Mutating a nanobody against a plasmid maintenance system killer protein

The target is the plasmid maintenance system killer protein from Bacteroidota.

Target sequence: MEITFNDQELADLYEGKKVKNKLFRSNPQLVKQFIKAVNWLRSANKIEQLYQINSLNYEKLVGDWAGYSSVRINSKYRLIFKEIVSDKEPFDVLLIAIKEISNHYK

Starting nanobody, numbered sequentially along the chain: EVQLVESGGGLVQPGGSLTLSCAASGFTFSLYQVAWYRQAPGKKRELVAGVDNDGDTLYMDSVKGRFTISRDNAKNSVYLQMNSLRAEDTAVYYCAAWYARVSGGTYWGQGTLVTVSS

All structures and binding outcomes described here are computational predictions, not measured results.

1. The first variant changes alanine 100 to leucine in the nanobody's CDR3 loop, and the modelled interface deteriorates. The backbone of Ala100 hydrogen-bonds to target Tyr14 and Asn39, whereas leucine only grazes Asn39. A backbone hydrogen bond from binder Arg45 to target Asn45 also disappears. The larger side chain seems to offer little in return, and the starting sequence remains the working design.

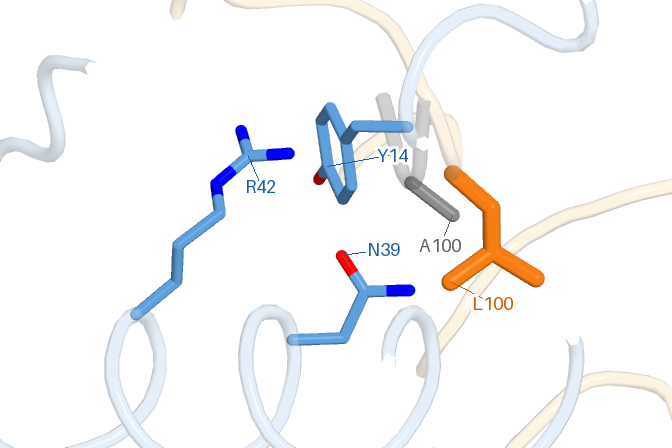
Alanine 100 to leucine, with the old side chain in gray, the new one in orange, and target Tyr14, Asn39 and Arg42 in blue. These views use one predicted model apiece and draw its polar contacts as dashes; the text counts only contacts that most of the models share.

2. Mutating serine 103 to arginine in CDR3 leaves the modelled interface about as good as before. Serine has no stable contact with the target, while arginine forms a salt bridge with target Glu15. The attraction may only just repay the cost of restraining a long, well-hydrated side chain. Serine stays.

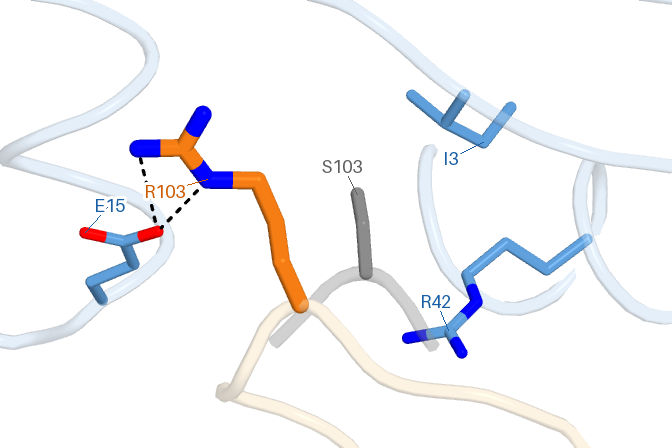
Serine 103 to arginine, with target Ile3, Glu15 and Arg42.

3. With leucine 58 to phenylalanine in CDR2, the modelled interface improves. Leucine rests against target Trp40, Ile53 and Leu56; phenylalanine keeps the first two and exchanges Leu56 for Ser43. Binder Asp52 gains a hydrogen bond to target Trp40 and binder Leu47 meets target Gln49, although binder Gln33 loses its contact with Trp40. A flat, nonpolar ring plausibly suits the hydrophobic surface formed by tryptophan and isoleucine. This variant becomes the working design.

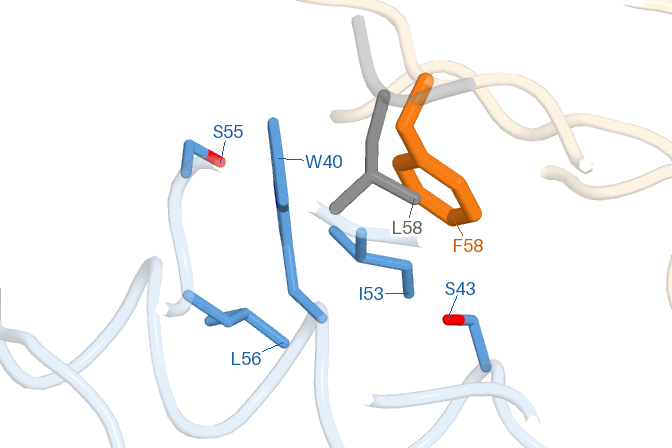
Leucine 58 to phenylalanine, with target Trp40, Ser43, Ile53 and Leu56.

4. Changing aspartate 52 to tyrosine in CDR2 makes the nanobody far less likely to bind, by the model. Aspartate forms a salt bridge with target Lys36 and both touches and hydrogen-bonds to target Trp40. Tyrosine lies against Lys36, Asn39 and Trp40 but makes neither polar interaction. Its long, bulky side chain may fit poorly in a site suited to a compact polar group. The mutation is dropped.

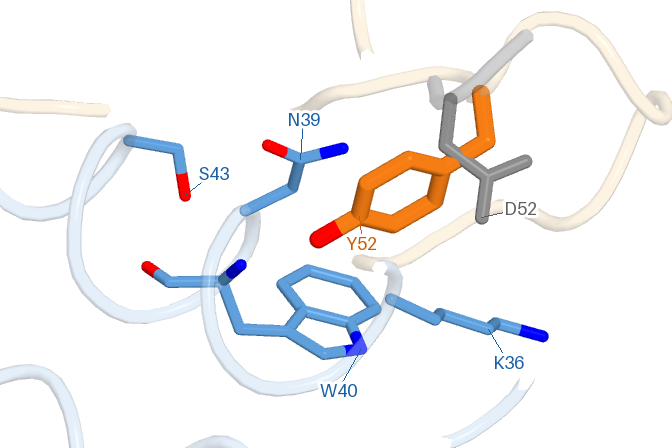
Aspartate 52 to tyrosine, with target Lys36, Asn39, Trp40 and Ser43.

5. The next variant takes phenylalanine 58 to arginine, and the modelled interface deteriorates sharply. Arginine still touches target Trp40 and Ile53, reaches Leu56 and adds hydrogen bonds to Ser55. Among other shifts, binder Gln33 and Leu47 lose hydrogen bonds to target Asn39 and Asn45, respectively. Placing a charge against a hydrophobic patch probably costs more than the new bonds return, and Phe58 is retained.

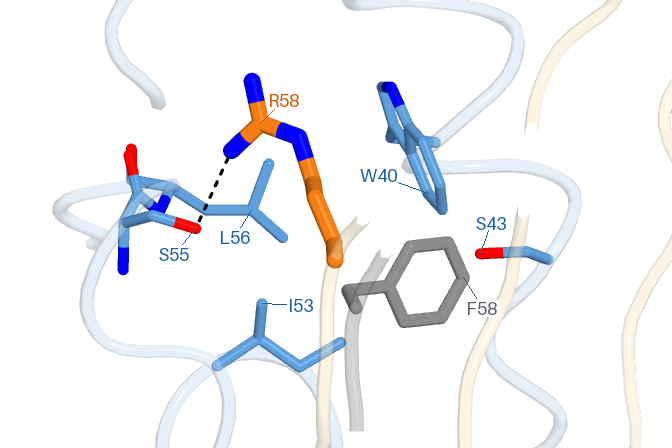
Phenylalanine 58 to arginine, with target Trp40, Ile53, Ser55 and Leu56.

6. Mutating tyrosine 99 to serine in CDR3 gives a variant that is more likely to bind, by the model. Tyrosine only brushes target Tyr14 and Arg42, whereas Ser99 hydrogen-bonds to Arg42 through its backbone. In the framework, Lys44 gains a contact with target Pro90, while binder Tyr37 and Leu47 lose contacts with target Asn45. Since the new bond does not use the serine hydroxyl, removing an underused ring may simply let the loop settle. Ser99 joins Phe58 in the working design.

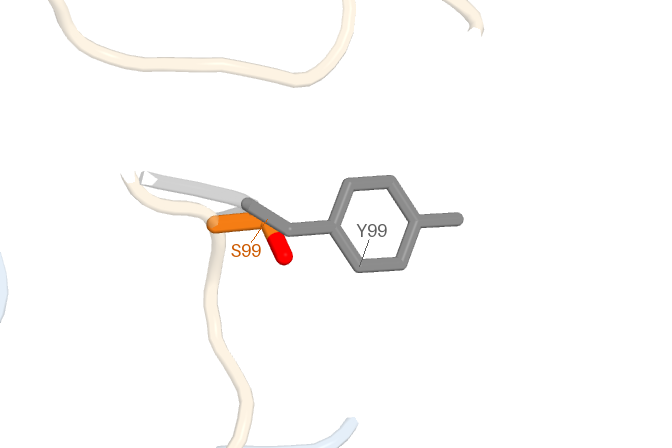
Tyrosine 99 to serine, with no target residue near enough to be drawn.

7. After threonine 106 to tyrosine in CDR3, the nanobody is about as likely to bind as before, by the model. Threonine scarcely reaches target Arg42. Tyrosine lies against it and hydrogen-bonds to its side chain and backbone, as well as to the backbone of target Met1. The contacts do not explain why these additions bring no benefit. The working design keeps Thr106.

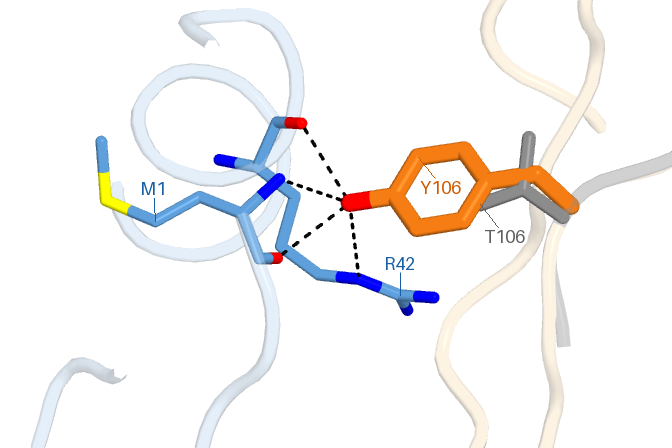
Threonine 106 to tyrosine, with target Met1 and Arg42.

8. Changing glutamine 33 to serine in CDR1 makes little difference to the quality of the modelled interface. Glutamine sits against target Asn39 and hydrogen-bonds to its backbone, while the shorter serine makes only glancing contact. Binder Trp98 now presses on Asn39, which may offset the loss. Gln33 is kept.

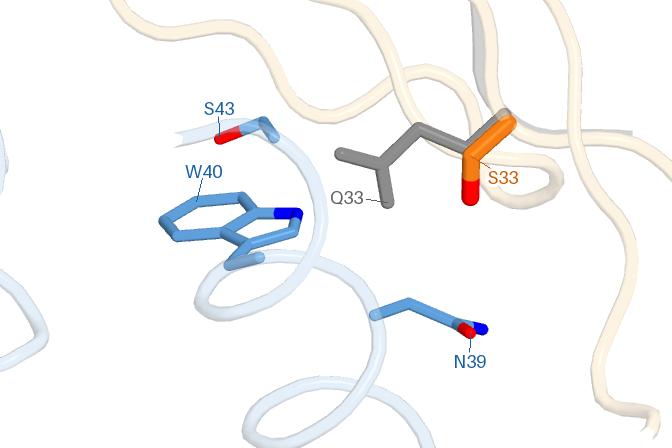
Glutamine 33 to serine, with target Asn39, Trp40 and Ser43.

9. With alanine 100 to isoleucine, the modelled interface neither improves nor deteriorates appreciably. In the working design alanine rests on target Tyr14; isoleucine instead skims Ile35 and Asn39, and binder Ser103 takes over the Tyr14 contact. Binder Trp98 and Ser99 lose hydrogen bonds, and binder Asp54 loses its salt bridge with target Lys32. Why these losses are tolerated, when leucine was unfavorable in the starting design, is unclear from the contacts. Alanine stays.

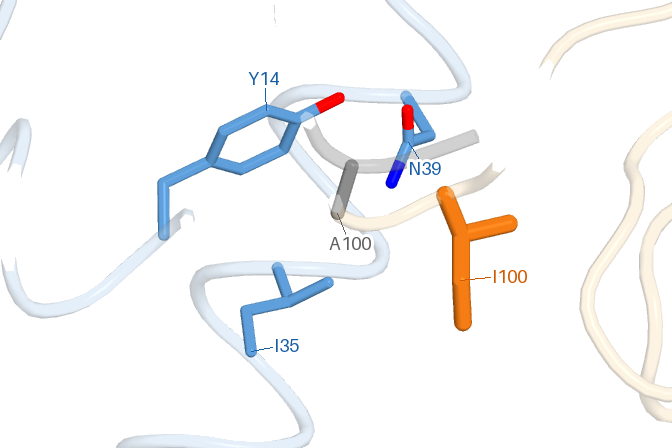
Alanine 100 to isoleucine, with target Tyr14, Ile35 and Asn39.

10. The variant carrying aspartate 52 to histidine is about as likely to bind as the working design, by the model. Histidine stays against target Lys36 and Trp40, giving up the salt bridge and hydrogen bond to them but bonding to target Asn39. Binder Gln33 and Asp54 lose polar links to target Asn39 and Lys32, respectively. The salt bridge at position 52 thus appears dispensable, perhaps because a fairly compact polar ring finds another partner. Asp52 remains in place.

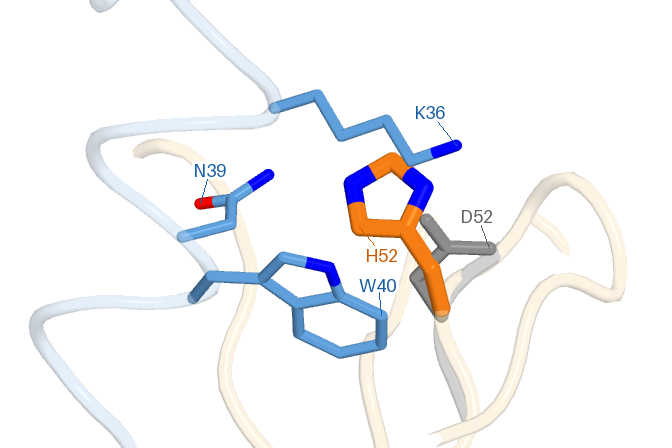
Aspartate 52 to histidine, with target Lys36, Asn39 and Trp40.

11. When the mutation is aspartate 52 to glutamine, the modelled interface deteriorates. Glutamine also touches target Lys36 and Trp40, but a hydrogen bond to the Lys36 backbone replaces aspartate's polar interactions. Binder Asp54 again loses its salt bridge with target Lys32. Because histidine also lacks the negative charge, glutamine's greater flexibility may be what tips the balance. The variant is set aside.

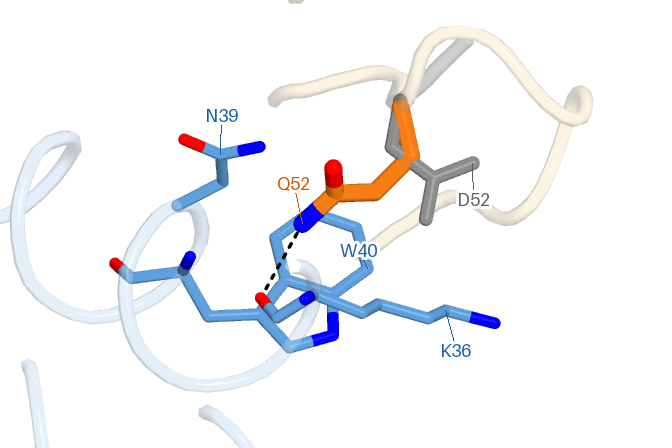
Aspartate 52 to glutamine, with target Lys36, Asn39 and Trp40.

12. Mutating threonine 57 to tryptophan in CDR2 leaves the predicted likelihood of binding essentially unchanged. Threonine lightly touches target Trp40, and tryptophan finds no lasting partner. The nanobody shifts on the target, with its Gln33 gaining contacts to target Lys36 and its Lys44 leaving target Pro90 and Asp92. Extra bulk seems of little use at a position so marginal to the interface, and Thr57 stays.

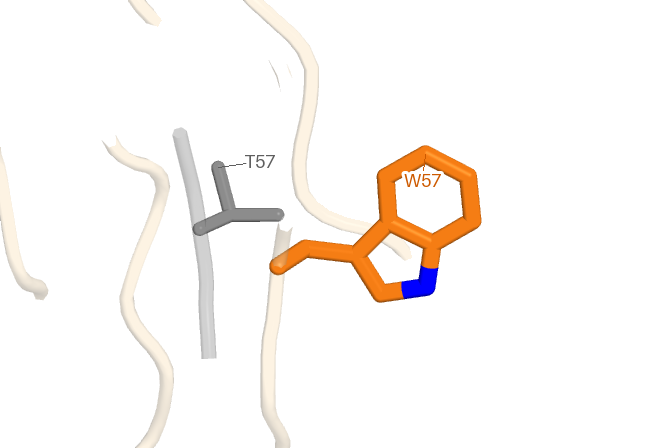
Threonine 57 to tryptophan, with no target residue close enough to show.

13. Changing aspartate 52 to glutamate causes the modelled interface to deteriorate greatly. Glutamate retains contact with target Lys36 and Trp40 and the hydrogen bond to Trp40, yet forms no salt bridge despite its charge. Among other changes, binder Gln33 loses its bond to the backbone of target Asn39. One extra methylene probably misplaces the carboxylate, leaving a charge at the interface without a partner. The working design keeps aspartate.

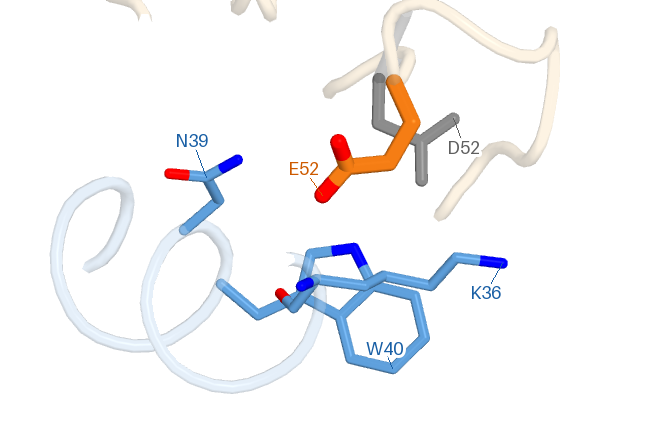
Aspartate 52 to glutamate, with target Lys36, Asn39 and Trp40.

14. With tryptophan 98 to phenylalanine in CDR3, the nanobody is more likely to bind, by the model. Tryptophan lies against target Arg42 and Ser43 and hydrogen-bonds to the Asn39 backbone. Phenylalanine cannot make that bond, but nestles against Asn39, Trp40 and Ser43. Binder Gln33 switches its hydrogen bonding to the backbone of target Lys36 and the side chain of Asn39, while binder Lys44 loses target Pro90 and Asp92. The smaller ring may fit more closely against the target helix around Trp40. Phe98 enters the working design.

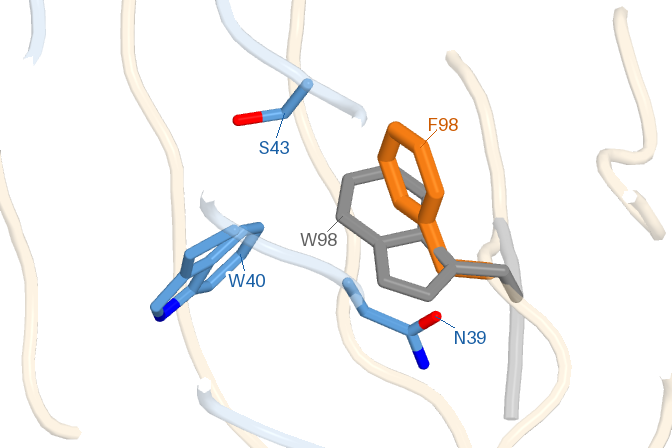
Tryptophan 98 to phenylalanine, with the old binder laid onto the new pose beside target Asn39, Trp40 and Ser43.

15. Mutating phenylalanine 58 to tyrosine makes binding much less likely, by the model. Both rings touch target Trp40 and Ile53, and the added hydroxyl hydrogen-bonds to target Ser43. Binder Gln33 rearranges again and loses its hold on target Lys36. As with arginine here, a new hydrogen bond may fail to repay the cost of drawing a polar group out of water into a hydrophobic site. Phe58 is retained.

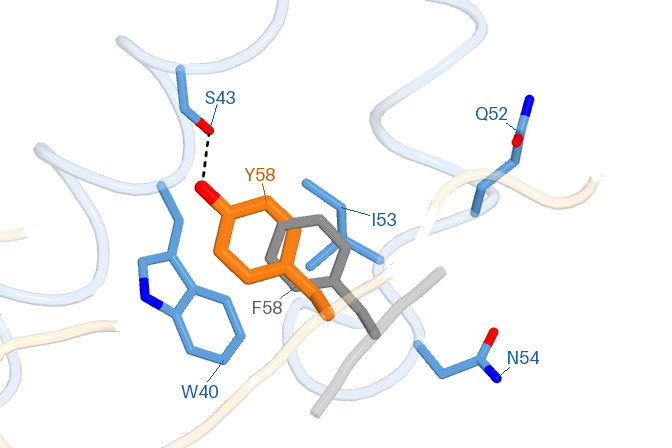
Phenylalanine 58 to tyrosine, with target Trp40, Ser43 and Ile53.

16. On changing glycine 50 to isoleucine in CDR2, the modelled interface deteriorates severely. Glycine just reaches target Trp40, and with isoleucine the model cannot place the nanobody reliably, so there are no new contacts to interpret. A branched side chain may crowd the space that Trp40 occupies. Gly50 stays.

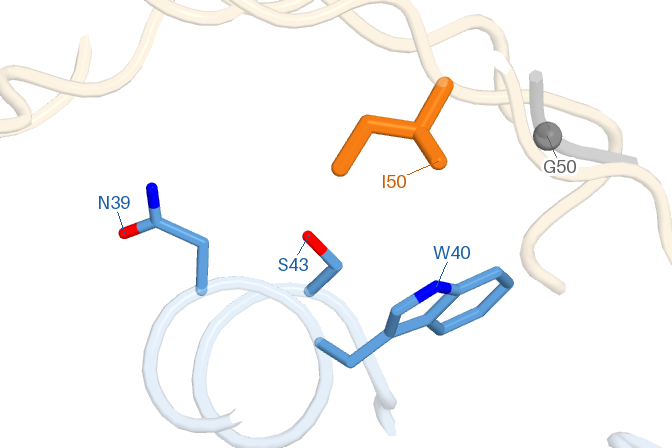
Glycine 50 to isoleucine, with target Asn39, Trp40 and Ser43.

The best design overall combines leucine 58 to phenylalanine, tryptophan 98 to phenylalanine and tyrosine 99 to serine. By the model, it is far more likely to bind than the starting nanobody, and its interface is predicted with confidence.

Final sequence: EVQLVESGGGLVQPGGSLTLSCAASGFTFSLYQVAWYRQAPGKKRELVAGVDNDGDTFYMDSVKGRFTISRDNAKNSVYLQMNSLRAEDTAVYYCAAFSARVSGGTYWGQGTLVTVSS

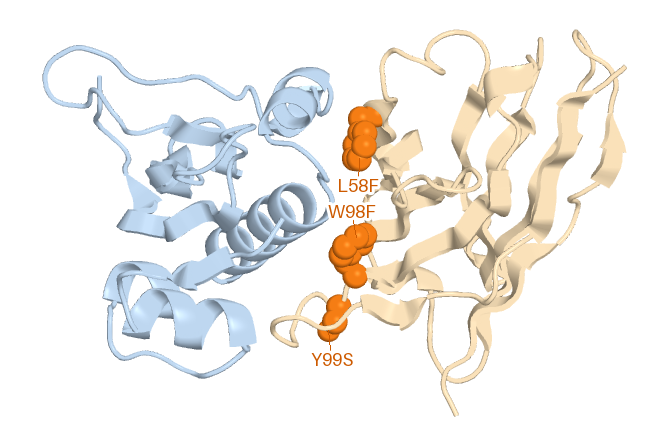
The whole final complex, with the target in pale blue, the nanobody in pale orange and the side chains that differ from the start as orange spheres.

The predictions favor a binder that surrounds target Trp40 with nonpolar rings of moderate size: phenylalanine at position 58, which also meets target Ile53, and phenylalanine at 98, which also meets target Asn39 and Ser43. Next to the latter, they prefer a small serine to tyrosine at 99. Position 52 is best served by a compact polar residue, either aspartate, which joins binder Asp54 in pairing with target Lys36, or histidine. Binder Gln33 contacts the same helix, although serine is tolerated there in an earlier working design. Framework residues Tyr37, Arg45, Leu47, Met60 and Asp61 complete the modelled interface along target Ser43, Asn45, Gln49 and Gln52, but their preferences are untested.

The predictions disfavor arginine or tyrosine at binder position 58; tyrosine, glutamate or, less strongly, glutamine at 52; leucine at 100; and isoleucine in place of the small glycine at 50. Larger side chains at 57, 103 and 106 bring no predicted gain, even where they add polar bonds, which suggests that a close fit around target Trp40 matters more than extra contacts at the rim.